# Nanobody mutations against Staphylococcus immunodominant antigen B

The target is immunodominant antigen B from Staphylococcus.

Target sequence: MKKVIAATGVTLTLALSASVLPANNDAGNEAHAATQPYYNYTGYTANDSSFFVDPNFVRAVKYHNVTFNGYKIQGQHQAVPNSTKNIQVYDQLIAINKETNNAVSASFPINQGQISREAIENAYGTDYEFASEKNSKDTGMMTYEFDGSTVNIEIYHNMADSATIT

Starting nanobody, numbered sequentially: EVQLLESGGGEVQPGGSLRLSCAASGFTYGQGMMSWYRQAPGKQREWVSVIYFMGNAGYAESVKGRFTISRDNAKNTLYLQMSSLRAEDTAVYYCAKLYVPSPGKAKDYWGQGTLVTVKP

Structure prediction before any mutation:
Amino acid sequence: MKKVIAATGVTLTLALSASVLPANNDAGNEAHAATQPYYNYTGYTANDSSFFVDPNFVRAVKYHNVTFNGYKIQGQHQAVPNSTKNIQVYDQLIAINKETNNAVSASFPINQGQISREAIENAYGTDYEFASEKNSKDTGMMTYEFDGSTVNIEIYHNMADSATIT
Amino acid sequence: EVQLLESGGGEVQPGGSLRLSCAASGFTYGQGMMSWYRQAPGKQREWVSVIYFMGNAGYAESVKGRFTISRDNAKNTLYLQMSSLRAEDTAVYYCAKLYVPSPGKAKDYWGQGTLVTVKP
């Protein structure tokens, strides 16, 4: 069974987005290519952030196929954009490349107390860099570098506070 | 180009108040964690306060109860409201965004600083 929807705490409009999946005459290569991992998130992230550790979301991040409120995050191949602007959509900040109008990143809150550092490690793995002020072990920035995607997670007392997908 | 630009410094009498601002621009990642540091003449730079994206904040013990950090994520602006100022608060105050992901390694960004002088 293919997972064709993304659950949000605000809306189920992504259940309808199954009709936008590539249902092309996809002959011969693989059914997986016609149903490549993707995740379309709509609404507020801080009301229910469980999507962030959903295996379907994690796979979509790794396949560079995540959309927040209509903005597909296309930060790869953008080594150093000359200028960006931020727009606020719901509770997220979307960084826009001013020259291309492509979304570079989405930064968003995580429901306070909902997602532990351990839950992130279970979902994203343990191959991350941790940077902190004053050598804190429980408060700082987790950084995952996937091929072409970056996930930054602010950790406050071993709980996720916010994240940025690039 | 990435910039952090502080403002709001000046001279003040003991017990007075000042509000510092830091305008951030040019970041390709979201605002994440932001901090204030300060450096008094002849001393090492020291951490003052940090604020996270959701508004959780931390303070150095020496400023707790007197300073309030805040942020406006839509405007990419960081603030430090300072009250009950003392002579030992005299320093250059720096806005910082540390450990920003970049190709190859994390990178630190610092503003130019704004001078706060509390008269003896």

None of these binders has been made or assayed, so all structures and outcomes are predictions.

## CDR1 and CDR2

Problem: The binder's F27 makes a backbone hydrogen bond to target T84, and its A57 grazes target Y156. What follows from F to N at position 27 with A to L at position 57?

Solution: The mutant scores level with the start, which remains the running best. The pose shifts, N27 rests against target P81, and L57 finds no lasting partner. Neither original side chain seems essential.

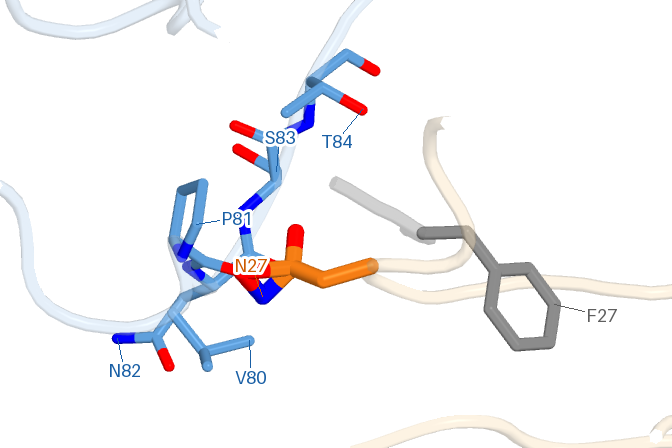
F to N at position 27 near target P81 and T84, with the old side chain gray, the new one orange and target residues blue. Throughout, dashed lines are the polar contacts of just the one model drawn; the text goes by what most predictions agree on, which may be fewer bonds.

Problem: Binder Y52 lies against target T139 and Y156. What does Y to W at position 52 do?

Solution: Binding is less likely, by the model. No reliable pose emerges, perhaps because the larger ring fits poorly.

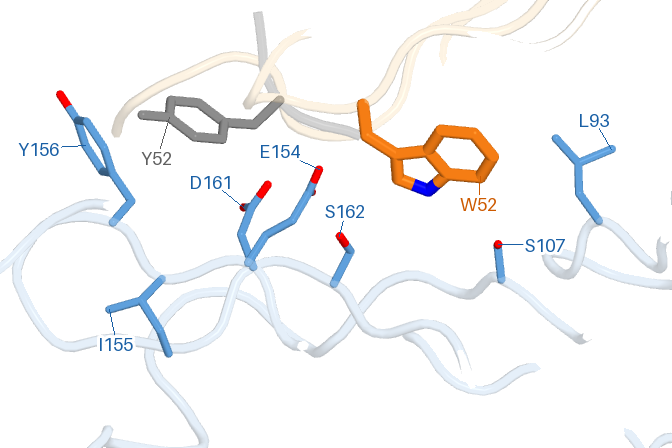
Y to W at position 52, near target E154, Y156 and D161.

Problem: Binder T28 touches target P81, T84, V104 and S105, while binder S35 hydrogen-bonds to target E133. How does T to S at position 28 fare with S to Q at position 35?

Solution: The pair scores below the running best, and its placement is uncertain. Either the lost methyl group or the longer glutamine could be responsible.

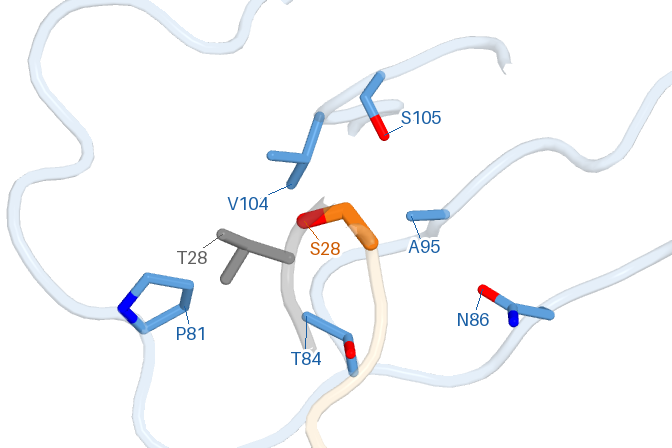
T to S at position 28, overlaid on the earlier pose beside target P81, T84 and V104.

Problem: Binder G26 skims target T84. What if G to L at position 26 accompanies S to N at position 35, replacing the serine bonded to target E133?

Solution: The predicted chance of binding hardly moves. In a shifted pose, L26 brushes target N82, S83 and T84, while N35 holds no contact. The serine's hydrogen bond appears dispensable here.

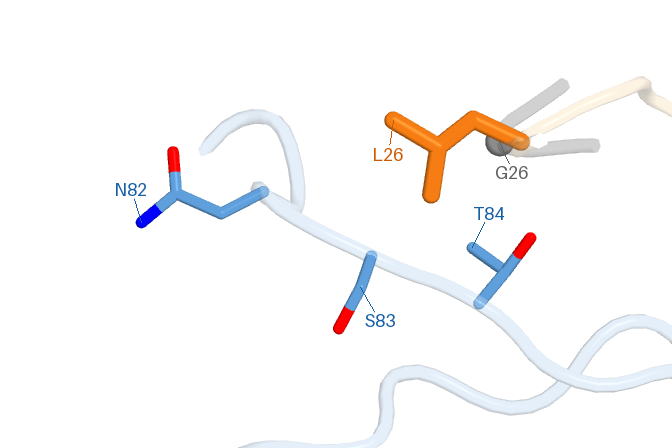
G to L at position 26, near target N82, S83 and T84.

## The CDR2 patch

Problem: Binder Y52 and N56 both lean on target Y156, and N56 hydrogen-bonds to target D161. What comes of Y to Q at position 52 with N to H at position 56?

Solution: This mutant scores above the start and becomes the running best. Q52 lies along target E154 and hydrogen-bonds to the backbone of target I155. H56 keeps both of asparagine's partners, and its ring may sit better against the target tyrosine.

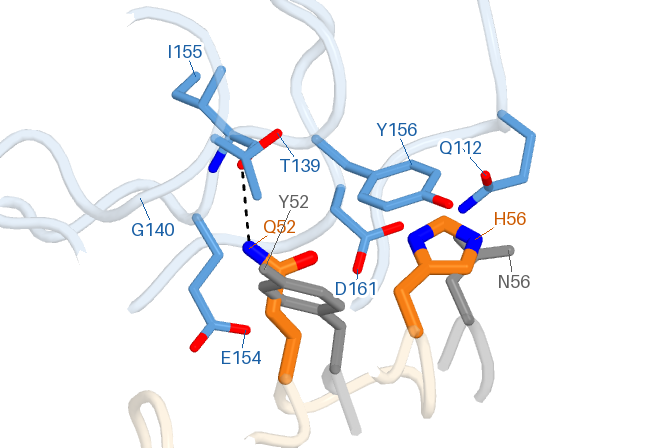
Y to Q at position 52 and N to H at position 56, near target E154, I155, Y156 and D161.

Problem: Binder Q52 now engages target E154 and I155. What happens on reverting Q to Y at position 52?

Solution: The two score about alike, so Q52 stays. Tyrosine meets target T139 and E154 without the backbone bond. Since either residue serves, H56 probably accounts for the preceding gain.

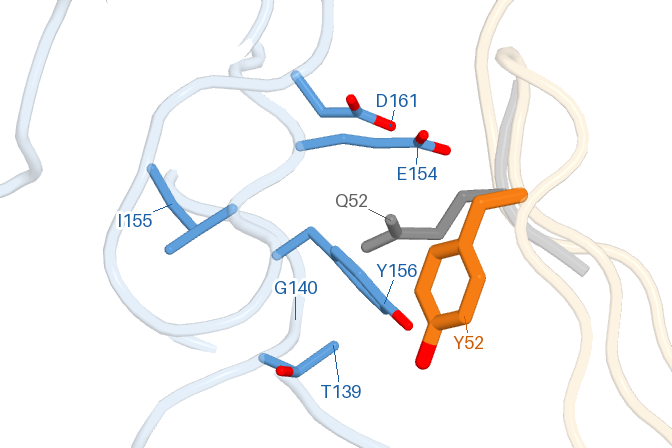
Q to Y at position 52, near target T139, E154 and I155.

Problem: Binder H56 contacts target Y156 and the acidic D161. How does H to K at position 56 compare?

Solution: It falls far below the running best and cannot be placed with confidence. A flexible, positively charged chain apparently cannot replace the ring, even beside an aspartate.

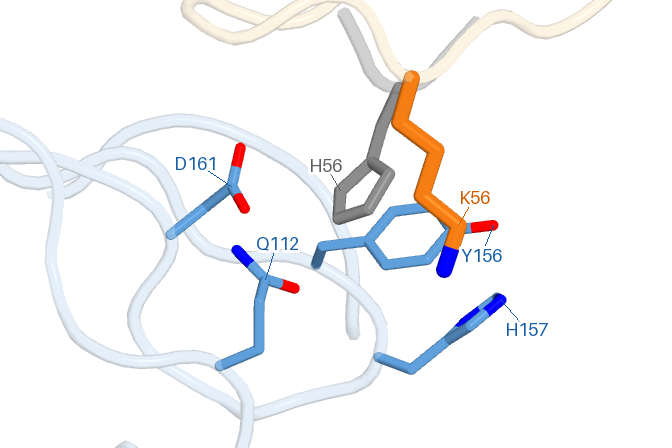
H to K at position 56, overlaid on the earlier pose beside target Y156 and D161.

Problem: Binder V50 sits against target E133. What is the effect of V to P at position 50?

Solution: By the model, this mutant is less likely to bind. P50 loses the contact and the pose shifts. Proline lacks a backbone NH and may distort the strand leading into the loop.

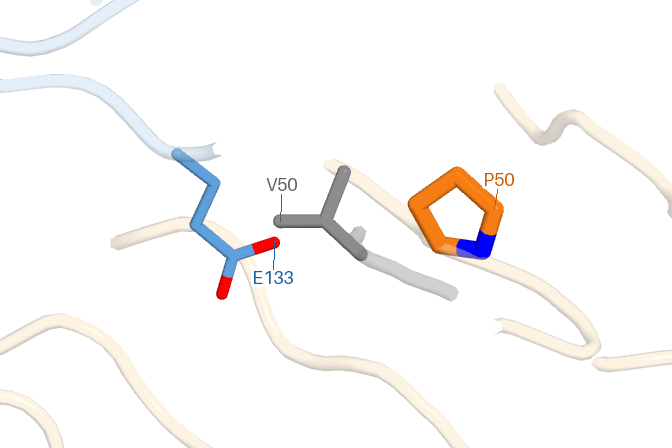
V to P at position 50, near target E133.

Problem: What about H to I at position 56, where histidine touches target Y156 and bonds to target D161?

Solution: The mutant scores far below the running best, with no dependable pose. Isoleucine's side chain cannot hydrogen-bond. Taken with lysine, this suggests a need for a compact, flat polar group, which histidine and asparagine both supply.

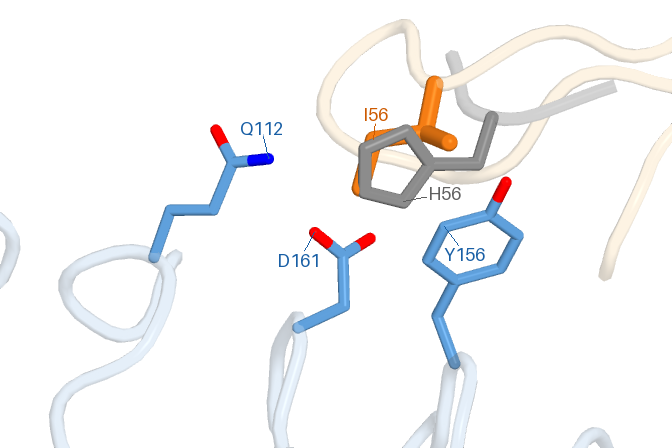
H to I at position 56, near target Q112, Y156 and D161.

## CDR3 and the neighbouring loops

Problem: Binder L98 only brushes target E133. What does L to K at position 98 bring?

Solution: The model finds binding more likely, and K98 joins the running best. Lysine also just grazes E133, so the contacts do not explain the gain. Longer-range attraction to the glutamate is one possibility.

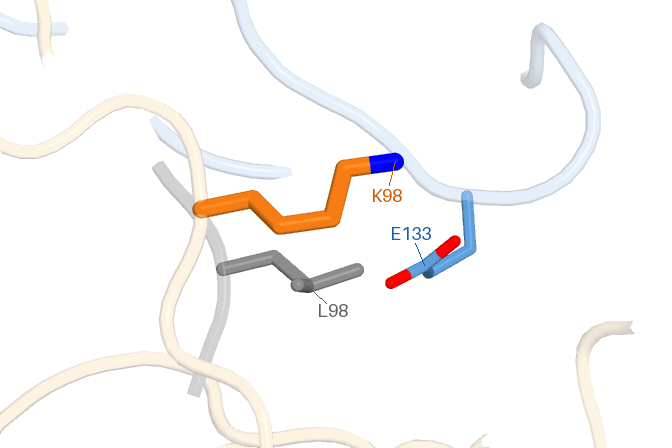
L to K at position 98, near target E133.

Problem: Binder F53 nestles against target L93, S107 and S162, and binder K98 skims target E133. How does F to D at position 53 fare with K to N at position 98?

Solution: Predicted binding becomes far less likely, and the pose is unresolved. Placing a charge against leucine is plausibly costly, though losing the lysine may also matter.

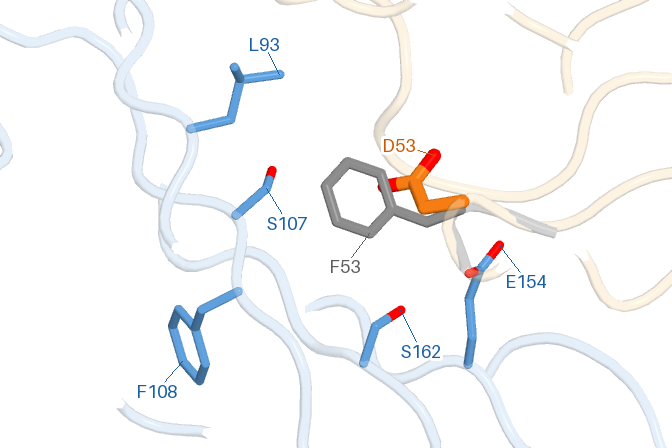
F to D at position 53, overlaid on the earlier pose beside target L93, S107 and S162.

Problem: Binder Q31 touches target S107, while binder Q52 bonds to the target backbone at G140 and I155. What follows from Q to L at position 31 with Q to V at position 52?

Solution: The pair lands far below the running best. L31 has no stable partner, V52 settles against target Y156 and D161, and binder H56 loses its bond to D161. Lost hydrogen bonds are a likely cause, but neither mutation can be singled out.

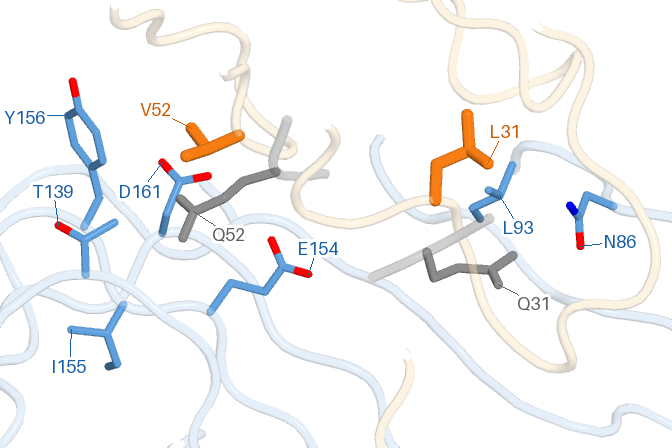
Q to V at position 52 and Q to L at position 31, with target L93, I155, Y156 and D161.

Problem: In the running best, F27 has no persistent target contact. Does F to K at position 27 matter?

Solution: The mutant scores about even and is not kept. K27 barely reaches target A79, consistent with a tolerant position at the rim.

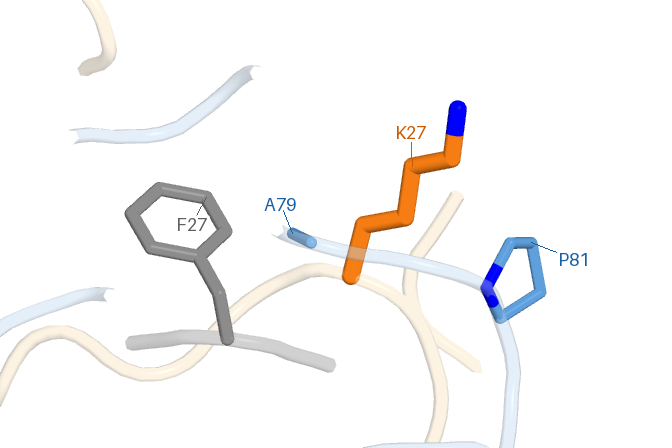
F to K at position 27 near target A79 and P81, with the old binder overlaid on the new pose.

## CDR1 beside target E133

Problem: Binder S35 bonds to target E133, and binder S102 grazes target E145. What comes of S to K at position 35 with S to T at position 102?

Solution: This mutant is far less likely to bind, by the model. K35 forms a salt bridge with E133, but T102 holds no contact and binder Q52 loses its bond to target I155. Crowding by lysine is possible, although threonine may contribute.

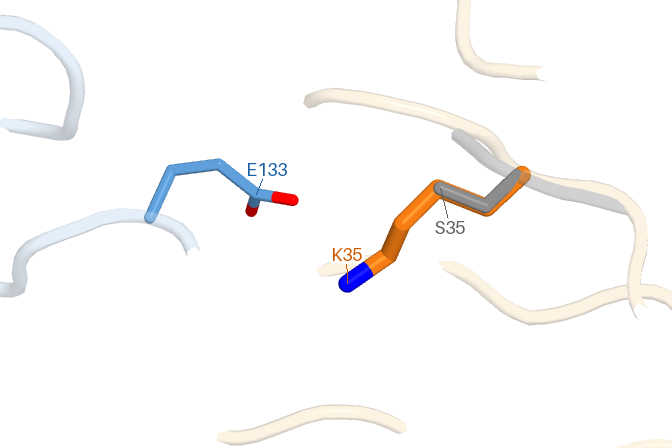
S to K at position 35 near target E133, with the old binder overlaid on the new pose.

Problem: How does S to Y at position 35 do, exchanging the small partner of target E133 for an aromatic one?

Solution: It scores below the running best. The binder adopts a different pose, with Y35 lightly touching target Q88 and D91, which suggests the ring does not fit the original arrangement.

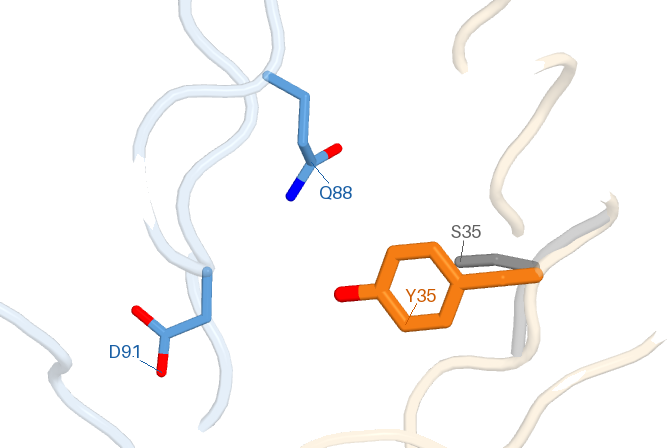
S to Y at position 35 near target Q88 and D91, with the old binder overlaid on the new pose.

Problem: What does S to R at position 35 do opposite the same target E133?

Solution: The mutant drops far below the running best, although R35 lies against E133 and forms a salt bridge. Size probably outweighs charge here, since only the mutant with the small asparagine matches serine.

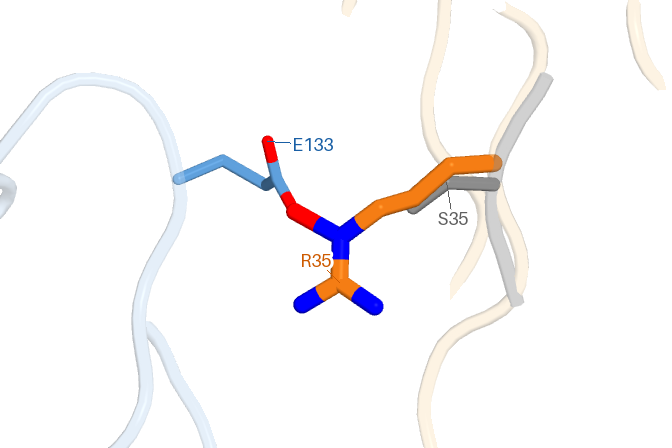
S to R at position 35, near target E133.

Problem: Binder M33 makes glancing contact with target A131, S132 and E154. What happens with M to Q at position 33?

Solution: The mutant scores above the running best and replaces it. Q33 makes a backbone hydrogen bond to target E154. Binder T28 and Y29 gain bonds to target S105 and N152 respectively, while binder S35 loses its bond to target E133. A polar residue may seat CDR1 better on this polar surface.

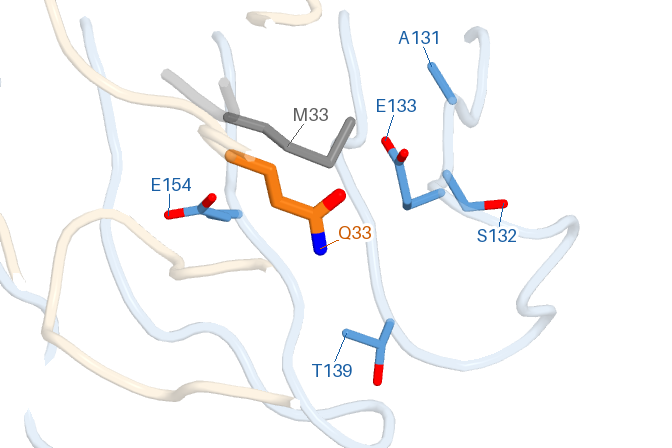
M to Q at position 33, near target A131, S132 and E154.

## The whole interface

The overall best carries Q33, Q52, H56 and K98, and scores far above the start with a confidently predicted interface.

Its sequence: EVQLLESGGGEVQPGGSLRLSCAASGFTYGQGQMSWYRQAPGKQREWVSVIQFMGHAGYAESVKGRFTISRDNAKNTLYLQMSSLRAEDTAVYYCAKKYVPSPGKAKDYWGQGTLVTVKP

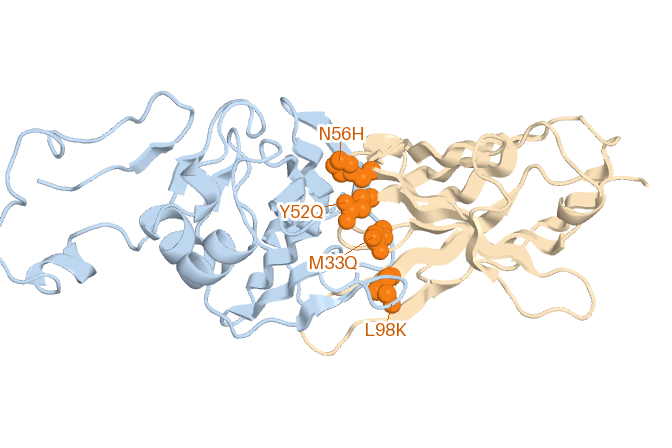
The final complex, with the target pale blue, the binder pale orange and side chains that differ from the start as orange spheres.

The predictions favor a CDR2 that combines packing with hydrogen bonds: hydrophobic F53 against target L93 and S107, histidine at 56 against target Y156 and D161, and glutamine or tyrosine at 52 beside target E154. In CDR1 they favor glutamine at 33, while T28, Y29 and Q31 bond to the target's strands around S105, N152 and T164. In CDR3, lysine is preferred over leucine at 98, and V100 and P103 cover target T143.

Binder position 27 tolerates variety, whereas position 35 is best kept small, even when a longer residue offers a salt bridge. The predictions also argue against proline at 50, tryptophan at 52, and lysine or isoleucine at 56. On the evidence of paired mutations only, they discourage aspartate at 53 and aliphatic replacements for both Q31 and Q52.